# Substitutions in a minibinder against an Azospirillum carrier domain-containing protein

The binder covered a mostly helical surface of its target, a carrier domain-containing protein from Azospirillum. The surface combined hydrophobic side chains with several glutamates and took in an adjoining loop.

Target sequence: MPQDASPPFPNPSFQAAGSAGLPPAAGGGADDGMIAGIRSVLAECGGLAVDAGRLAVDDDLYAAGLTSHGCVGLMLGLEEQFDVEFPEKLLNRRTFESIAAIRDAVRGLIDGGEA

Starting minibinder, 80 residues: PPGGPSLLAGHNKIKTLAETFGMSPLEIKKDIEVLIRRKYPRPELAERAIKRLQAAYAADPSKEAVLDAGEEIVKELEAN

Co-folded model of the target and the binder:
């Protein structure tokens, strides 16, 4: 009688191997600062009707009102904020479709000084 | 001076985005204005350059004319 829930026995308390200092996997310090910077540039340059602080990182920015002009302002602001230059190969709709996509592009550019 | 080739590189990126998104000449003009204001450190020269762009747009509001005028203007700014 293989049942996943039987018995729902609580394991012994997690012991000494557990540390509260887990590395942040998806929103750690560097990502949080990067995302905050992206939101700041969106608010300044994106022309969105929606508060940039209310956007989930996977929300479709074009559905939120990002326009072609907004993409240019966004690109330029990101270059200043993060001290990067967007190569022409990244100048497409997918690069700017969400905060997460922008973060991945900017991270790649920062790490694209990939040694 | 700061700004170096980044103005011309920025203009080329606007040209690429204009083609990718099918931007209107007005949108392109506004984008070049943003580029100049953000990248060029001398606001008096930036505003003179923007007035030149606006005059060129008023004279010929076509995509090619705006891009050509913008390229010439950013090249002149970089030379100064």

None of these binders was made or assayed; all structures and binding effects were computed. Each mutant was built from and compared with the reference, the best design up to that point.

## Asp31Asn

Asp31, on binder helix 2, hydrogen-bonded to target His69 and lay against His69 and Val72. With Asp31Asn, predicted binding was about level with the reference, which was retained. Asparagine made the same contacts, suggesting that this site did not require a negative charge.

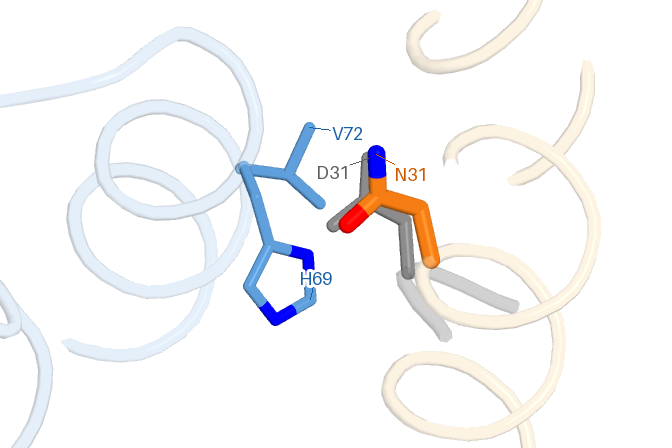
Asp31Asn beside target His69 and Val72, with the old side chain in gray, the new one in orange and target residues in blue. Dashes in these pictures mark polar contacts in a single prediction; the text counts only contacts that most of the models share.

## Lys13Arg

Lys13, on binder helix 1, rested on target Met75 and Leu91 and formed a salt bridge with Glu79. There was reason to expect that Lys13Arg made binding weaker. Arginine kept those contacts and added a salt bridge to target Glu85, so the contacts did not explain the loss. Its broader tip may have fitted less well.

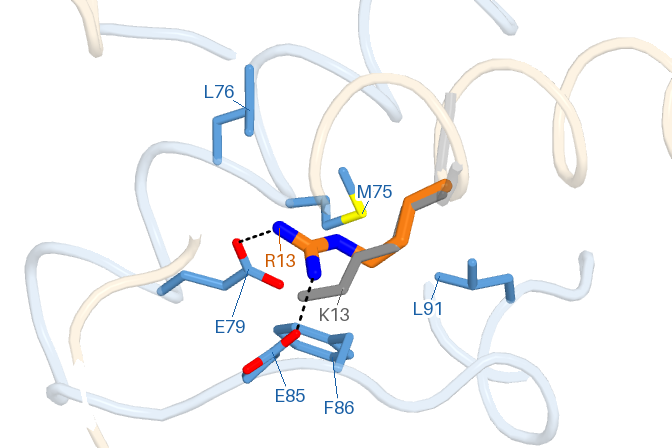
Lys13Arg with target Met75, Glu79, Glu85 and Leu91.

## Arg38Gly

Here Arg38Gly was examined, replacing a binder helix 2 residue that leaned on target Leu76 and paired with Glu80. Predicted binding was diminished. Glycine made no lasting target contact, and losing both the packing and the salt bridge was the likely cause.

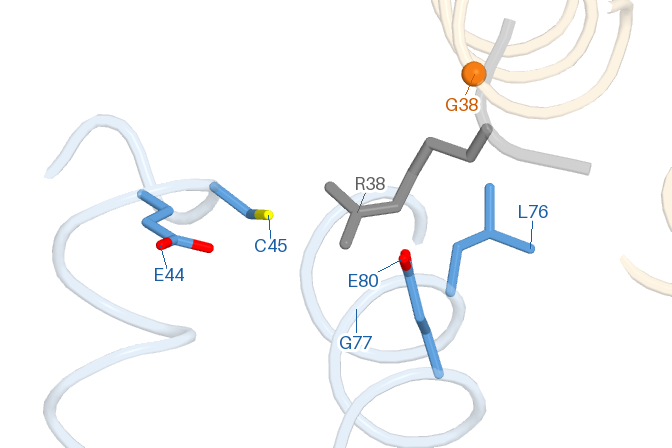
Arg38Gly with target Glu44, Leu76 and Glu80.

## Lys13Leu

Lys13Leu put a purely hydrophobic side chain where the binder's lysine met target Met75, Leu91 and Glu79. By prediction, it probably impaired binding severely. The mutant could not be placed reliably on the target. Leucine cannot form a salt bridge, which suggested that hydrophobic packing alone was insufficient here.

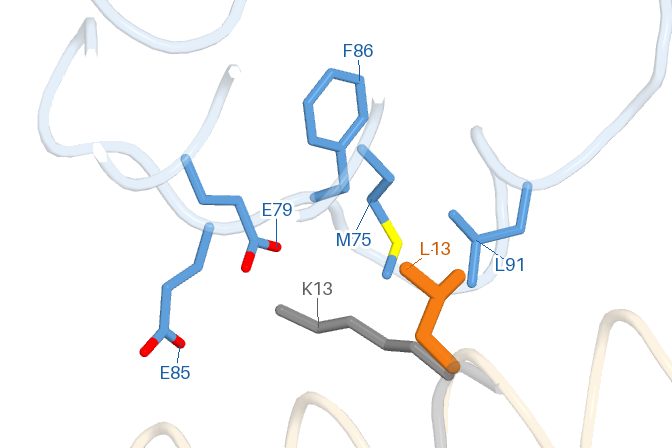
Lys13Leu, laid onto the reference pose, with target Met75, Glu79 and Leu91.

## Leu35Ile

Leu35, on binder helix 2, sat against target Leu76. Following Leu35Ile, the modelled complex was less stable. Isoleucine still touched Leu76, so no lost contact accounted for this. Branching nearer the backbone may have suited the helix or the local packing less well.

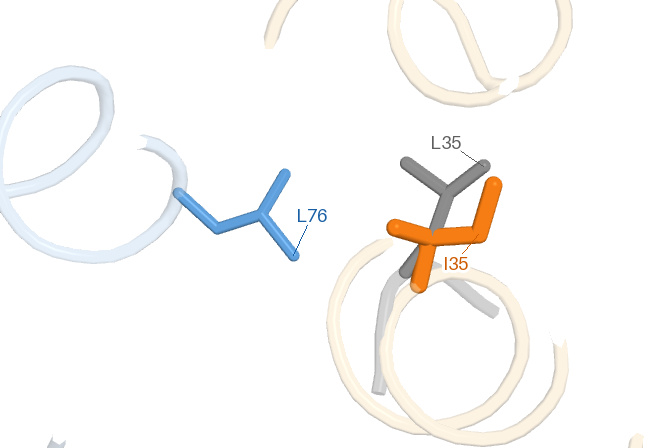
Leu35Ile beside target Leu76.

## Ile14Arg

Ile14, on binder helix 1, made a hydrophobic contact with target Val72. Ile14Arg was a large predicted regression from the reference. No dependable binding arrangement emerged, plausibly because a long, charged side chain was hard to accommodate against this nonpolar patch.

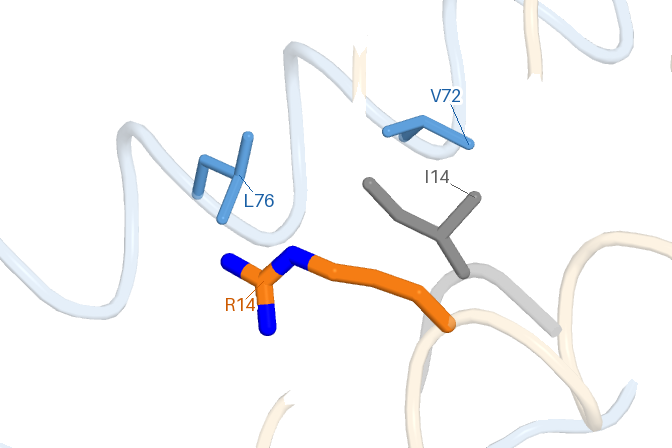
Ile14Arg with target Val72 and Leu76.

## Arg38Tyr

Arg38Tyr placed an aromatic ring where the binder's arginine engaged target Leu76 and Glu80. It was expected to make binding weaker. Despite its bulk, tyrosine held no consistent contact with the target. Together with the glycine result, this pointed to a need for arginine's flexible reach and positive charge.

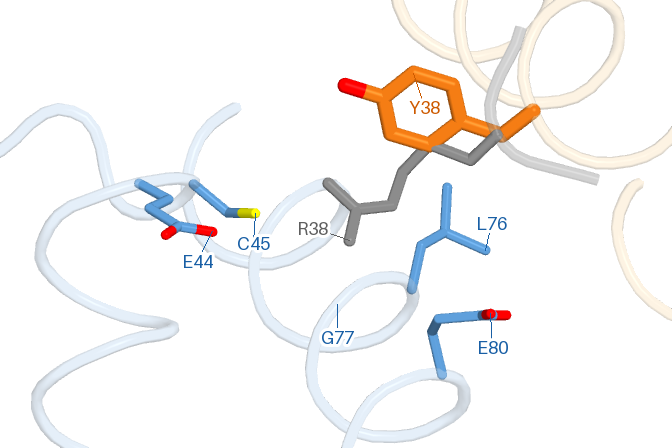
Arg38Tyr with target Glu44, Leu76 and Glu80.

## Asp31His

Here Asp31His was examined, at the binder position that hydrogen-bonded to target His69 and touched Val72. Computed binding was greatly diminished, and the binder's placement became uncertain. Since asparagine had been tolerated, the size and shape of the ring were likelier causes than the loss of charge.

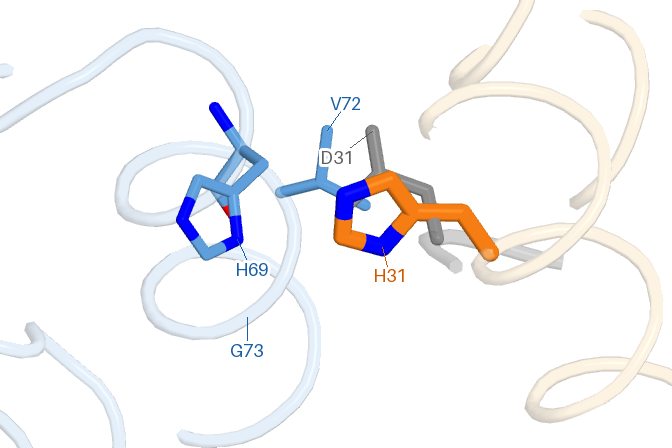
Asp31His with target His69, Val72 and Gly73.

## Lys30Leu

Lys30, on binder helix 2, only grazed target His69. In the model, Lys30Leu probably improved binding, and the mutant replaced the starting design as the reference. Leucine's contact with His69 was just as marginal, leaving the gain unexplained by contacts. An effect on the helix or on local charge was possible.

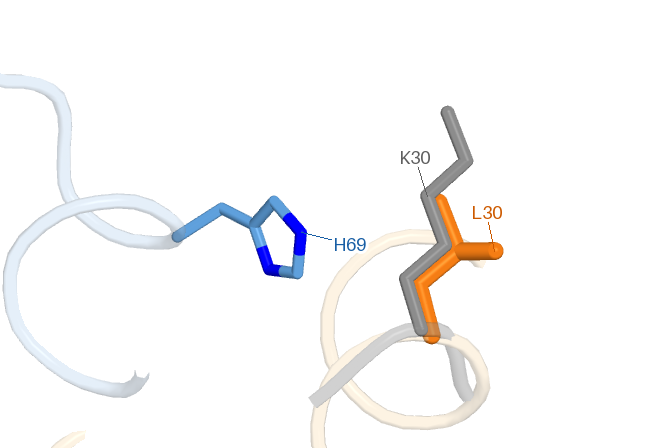
Lys30Leu near target His69.

## Lys39Arg

Lys39, on binder helix 2, formed a salt bridge with target Glu79. Following Lys39Arg, the complex was predicted to be more stable, and the substitution was carried forward with Lys30Leu. Arginine paired with both Glu79 and Glu80 of the target, lay against Leu76 and hydrogen-bonded to that residue's backbone. Its guanidinium group can donate hydrogen bonds in several directions, which likely suited this cluster of acceptors.

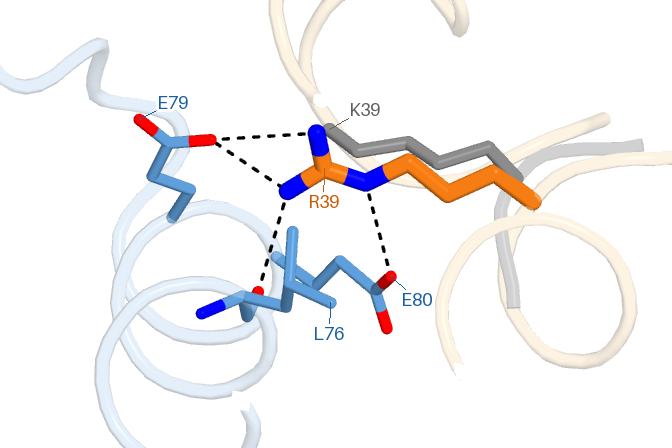
Lys39Arg with target Leu76, Glu79 and Glu80.

## Thr20Ala

Thr20, on binder helix 1, rested against target Asn92. Thr20Ala was a predicted improvement on the reference and was also carried forward. Alanine only brushed target Leu91 and Asn92, so closer contact was not the explanation. The smaller residue may have eased crowding against the target loop, or its preference for helices may have steadied the binder.

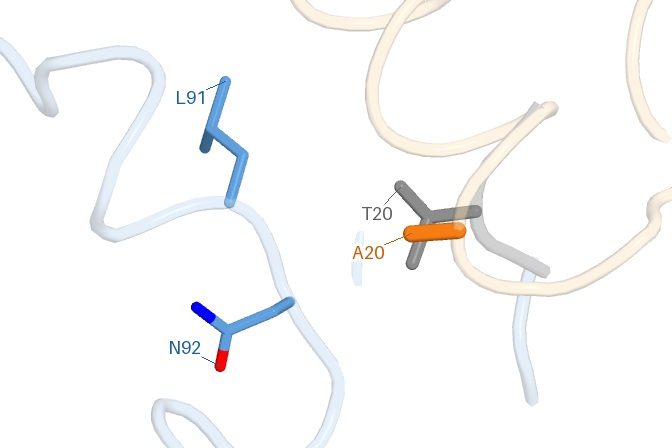
Thr20Ala with target Leu91 and Asn92.

## Lys13His

In the updated reference, binder Lys13 lay against target Met75, Glu85 and Leu91, with salt bridges to Glu79 and Glu85. There was reason to expect weaker binding from Lys13His, and it was not kept.

Histidine preserved the packing, also touched target Phe86, and hydrogen-bonded to Glu79 and the Phe86 backbone. Binder Leu17 gained contact with target Met75. The salt bridges were gone, however, and the new contacts apparently did not compensate. Taken with the arginine and leucine mutants, this suggested that the site favored both lysine's charge and its slender shape.

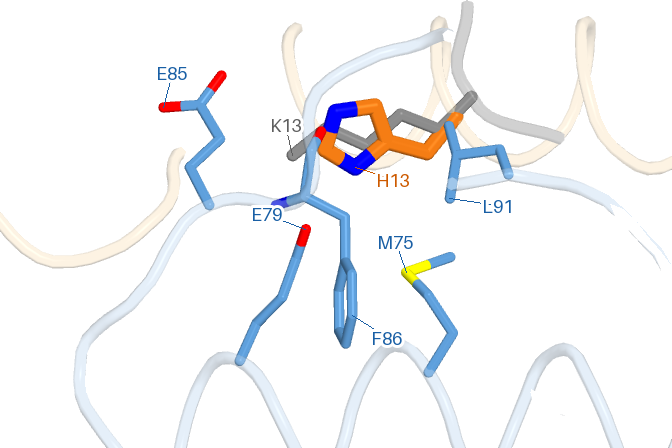
Lys13His with target Met75, Glu79, Glu85, Phe86 and Leu91.

## Glu27His

Here Glu27His was examined, at a binder helix 2 position on the fringe of target Ser68 and His69. Modelled binding was diminished, and the reference stood. Histidine skimmed the same residues, so the contacts offered no explanation. Removing the negative charge may have altered electrostatics within the binder or across the interface.

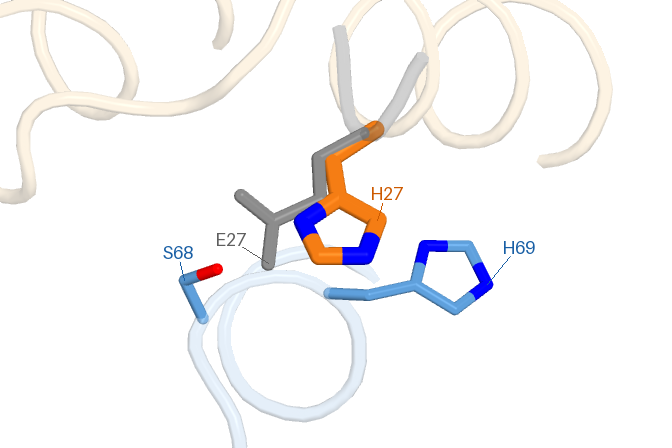
Glu27His near target Ser68 and His69.

## Lys51Ala

Lys51, on binder helix 3, had no persistent contact with the target. Lys51Ala made little or no difference to predicted binding and was not carried forward. Alanine was likewise out of contact, consistent with a position away from the interface.

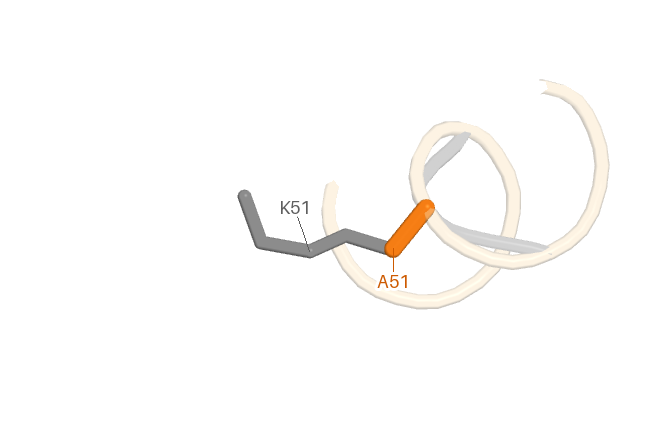
Lys51Ala, with no target residue close enough to be drawn.

## Leu17Val

Leu17, on binder helix 1, nestled against target Val72 and Leu91. Following Leu17Val, the computed complex was far less stable. Valine touched the same residues, and binder Phe21 gained contact with target Asn92, so the contacts did not account for so large a loss. The shorter, beta-branched side chain may have filled the space poorly or destabilized the helix.

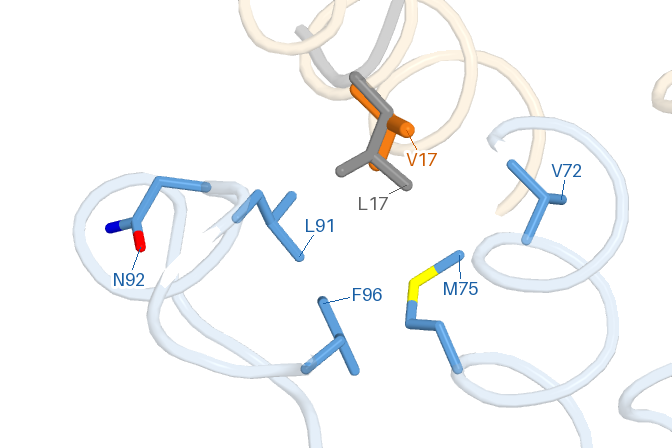
Leu17Val with target Val72, Met75, Leu91 and Asn92.

## Phe21Val

Phe21, on binder helix 1, fitted against target Tyr62, Ser68, Cys71 and Arg93. Phe21Val was a large regression from the reference in predicted binding. Valine still reached Ser68 and Arg93 but lost Tyr62 and Cys71, probably leaving empty much of the space that the ring had filled.

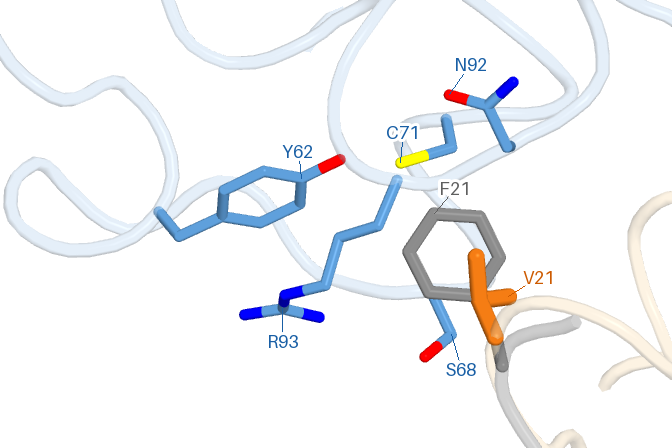
Phe21Val with target Tyr62, Ser68, Cys71 and Arg93.

## Lys30Leu/Lys39Arg/Thr20Ala

The best design of the series carried Lys30Leu/Lys39Arg/Thr20Ala. It ranked far above the starting design in predicted binding, and its interface was modelled with confidence.

Final sequence: PPGGPSLLAGHNKIKTLAEAFGMSPLEIKLDIEVLIRRRYPRPELAERAIKRLQAAYAADPSKEAVLDAGEEIVKELEAN

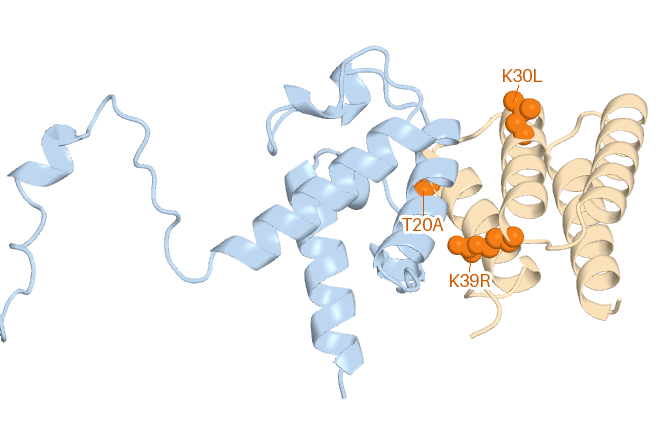
The whole final complex, with the target in pale blue, the binder in pale orange and the Lys30Leu/Lys39Arg/Thr20Ala side chains as orange spheres.

## What the target wants from a binder

The predictions favored a well-filled hydrophobic center. Binder Phe21 supplied a large ring against target Tyr62 and Cys71, binder Ile14 and Leu17 covered target Val72, and binder Leu35 met target Leu76. Valine at position 17 or 21 and arginine at 14 carried heavy penalties, and even isoleucine at 35 was unfavorable.

Beside that center, they favored positive side chains matched individually to the target's glutamates. Lysine did best at binder position 13, facing target Glu79 and Glu85, ahead of arginine, histidine and especially leucine. Arginine did best at binder positions 38 and 39, where it could lie on target Leu76 while reaching Glu80.

Facing target His69, the predictions favored a compact hydrogen-bonding residue at binder position 31, accepting aspartate or asparagine and rejecting histidine. At the binder's margins they preferred alanine to threonine at 20, leucine to lysine at 30 and glutamate to histidine at 27, although direct contacts explained none of these preferences.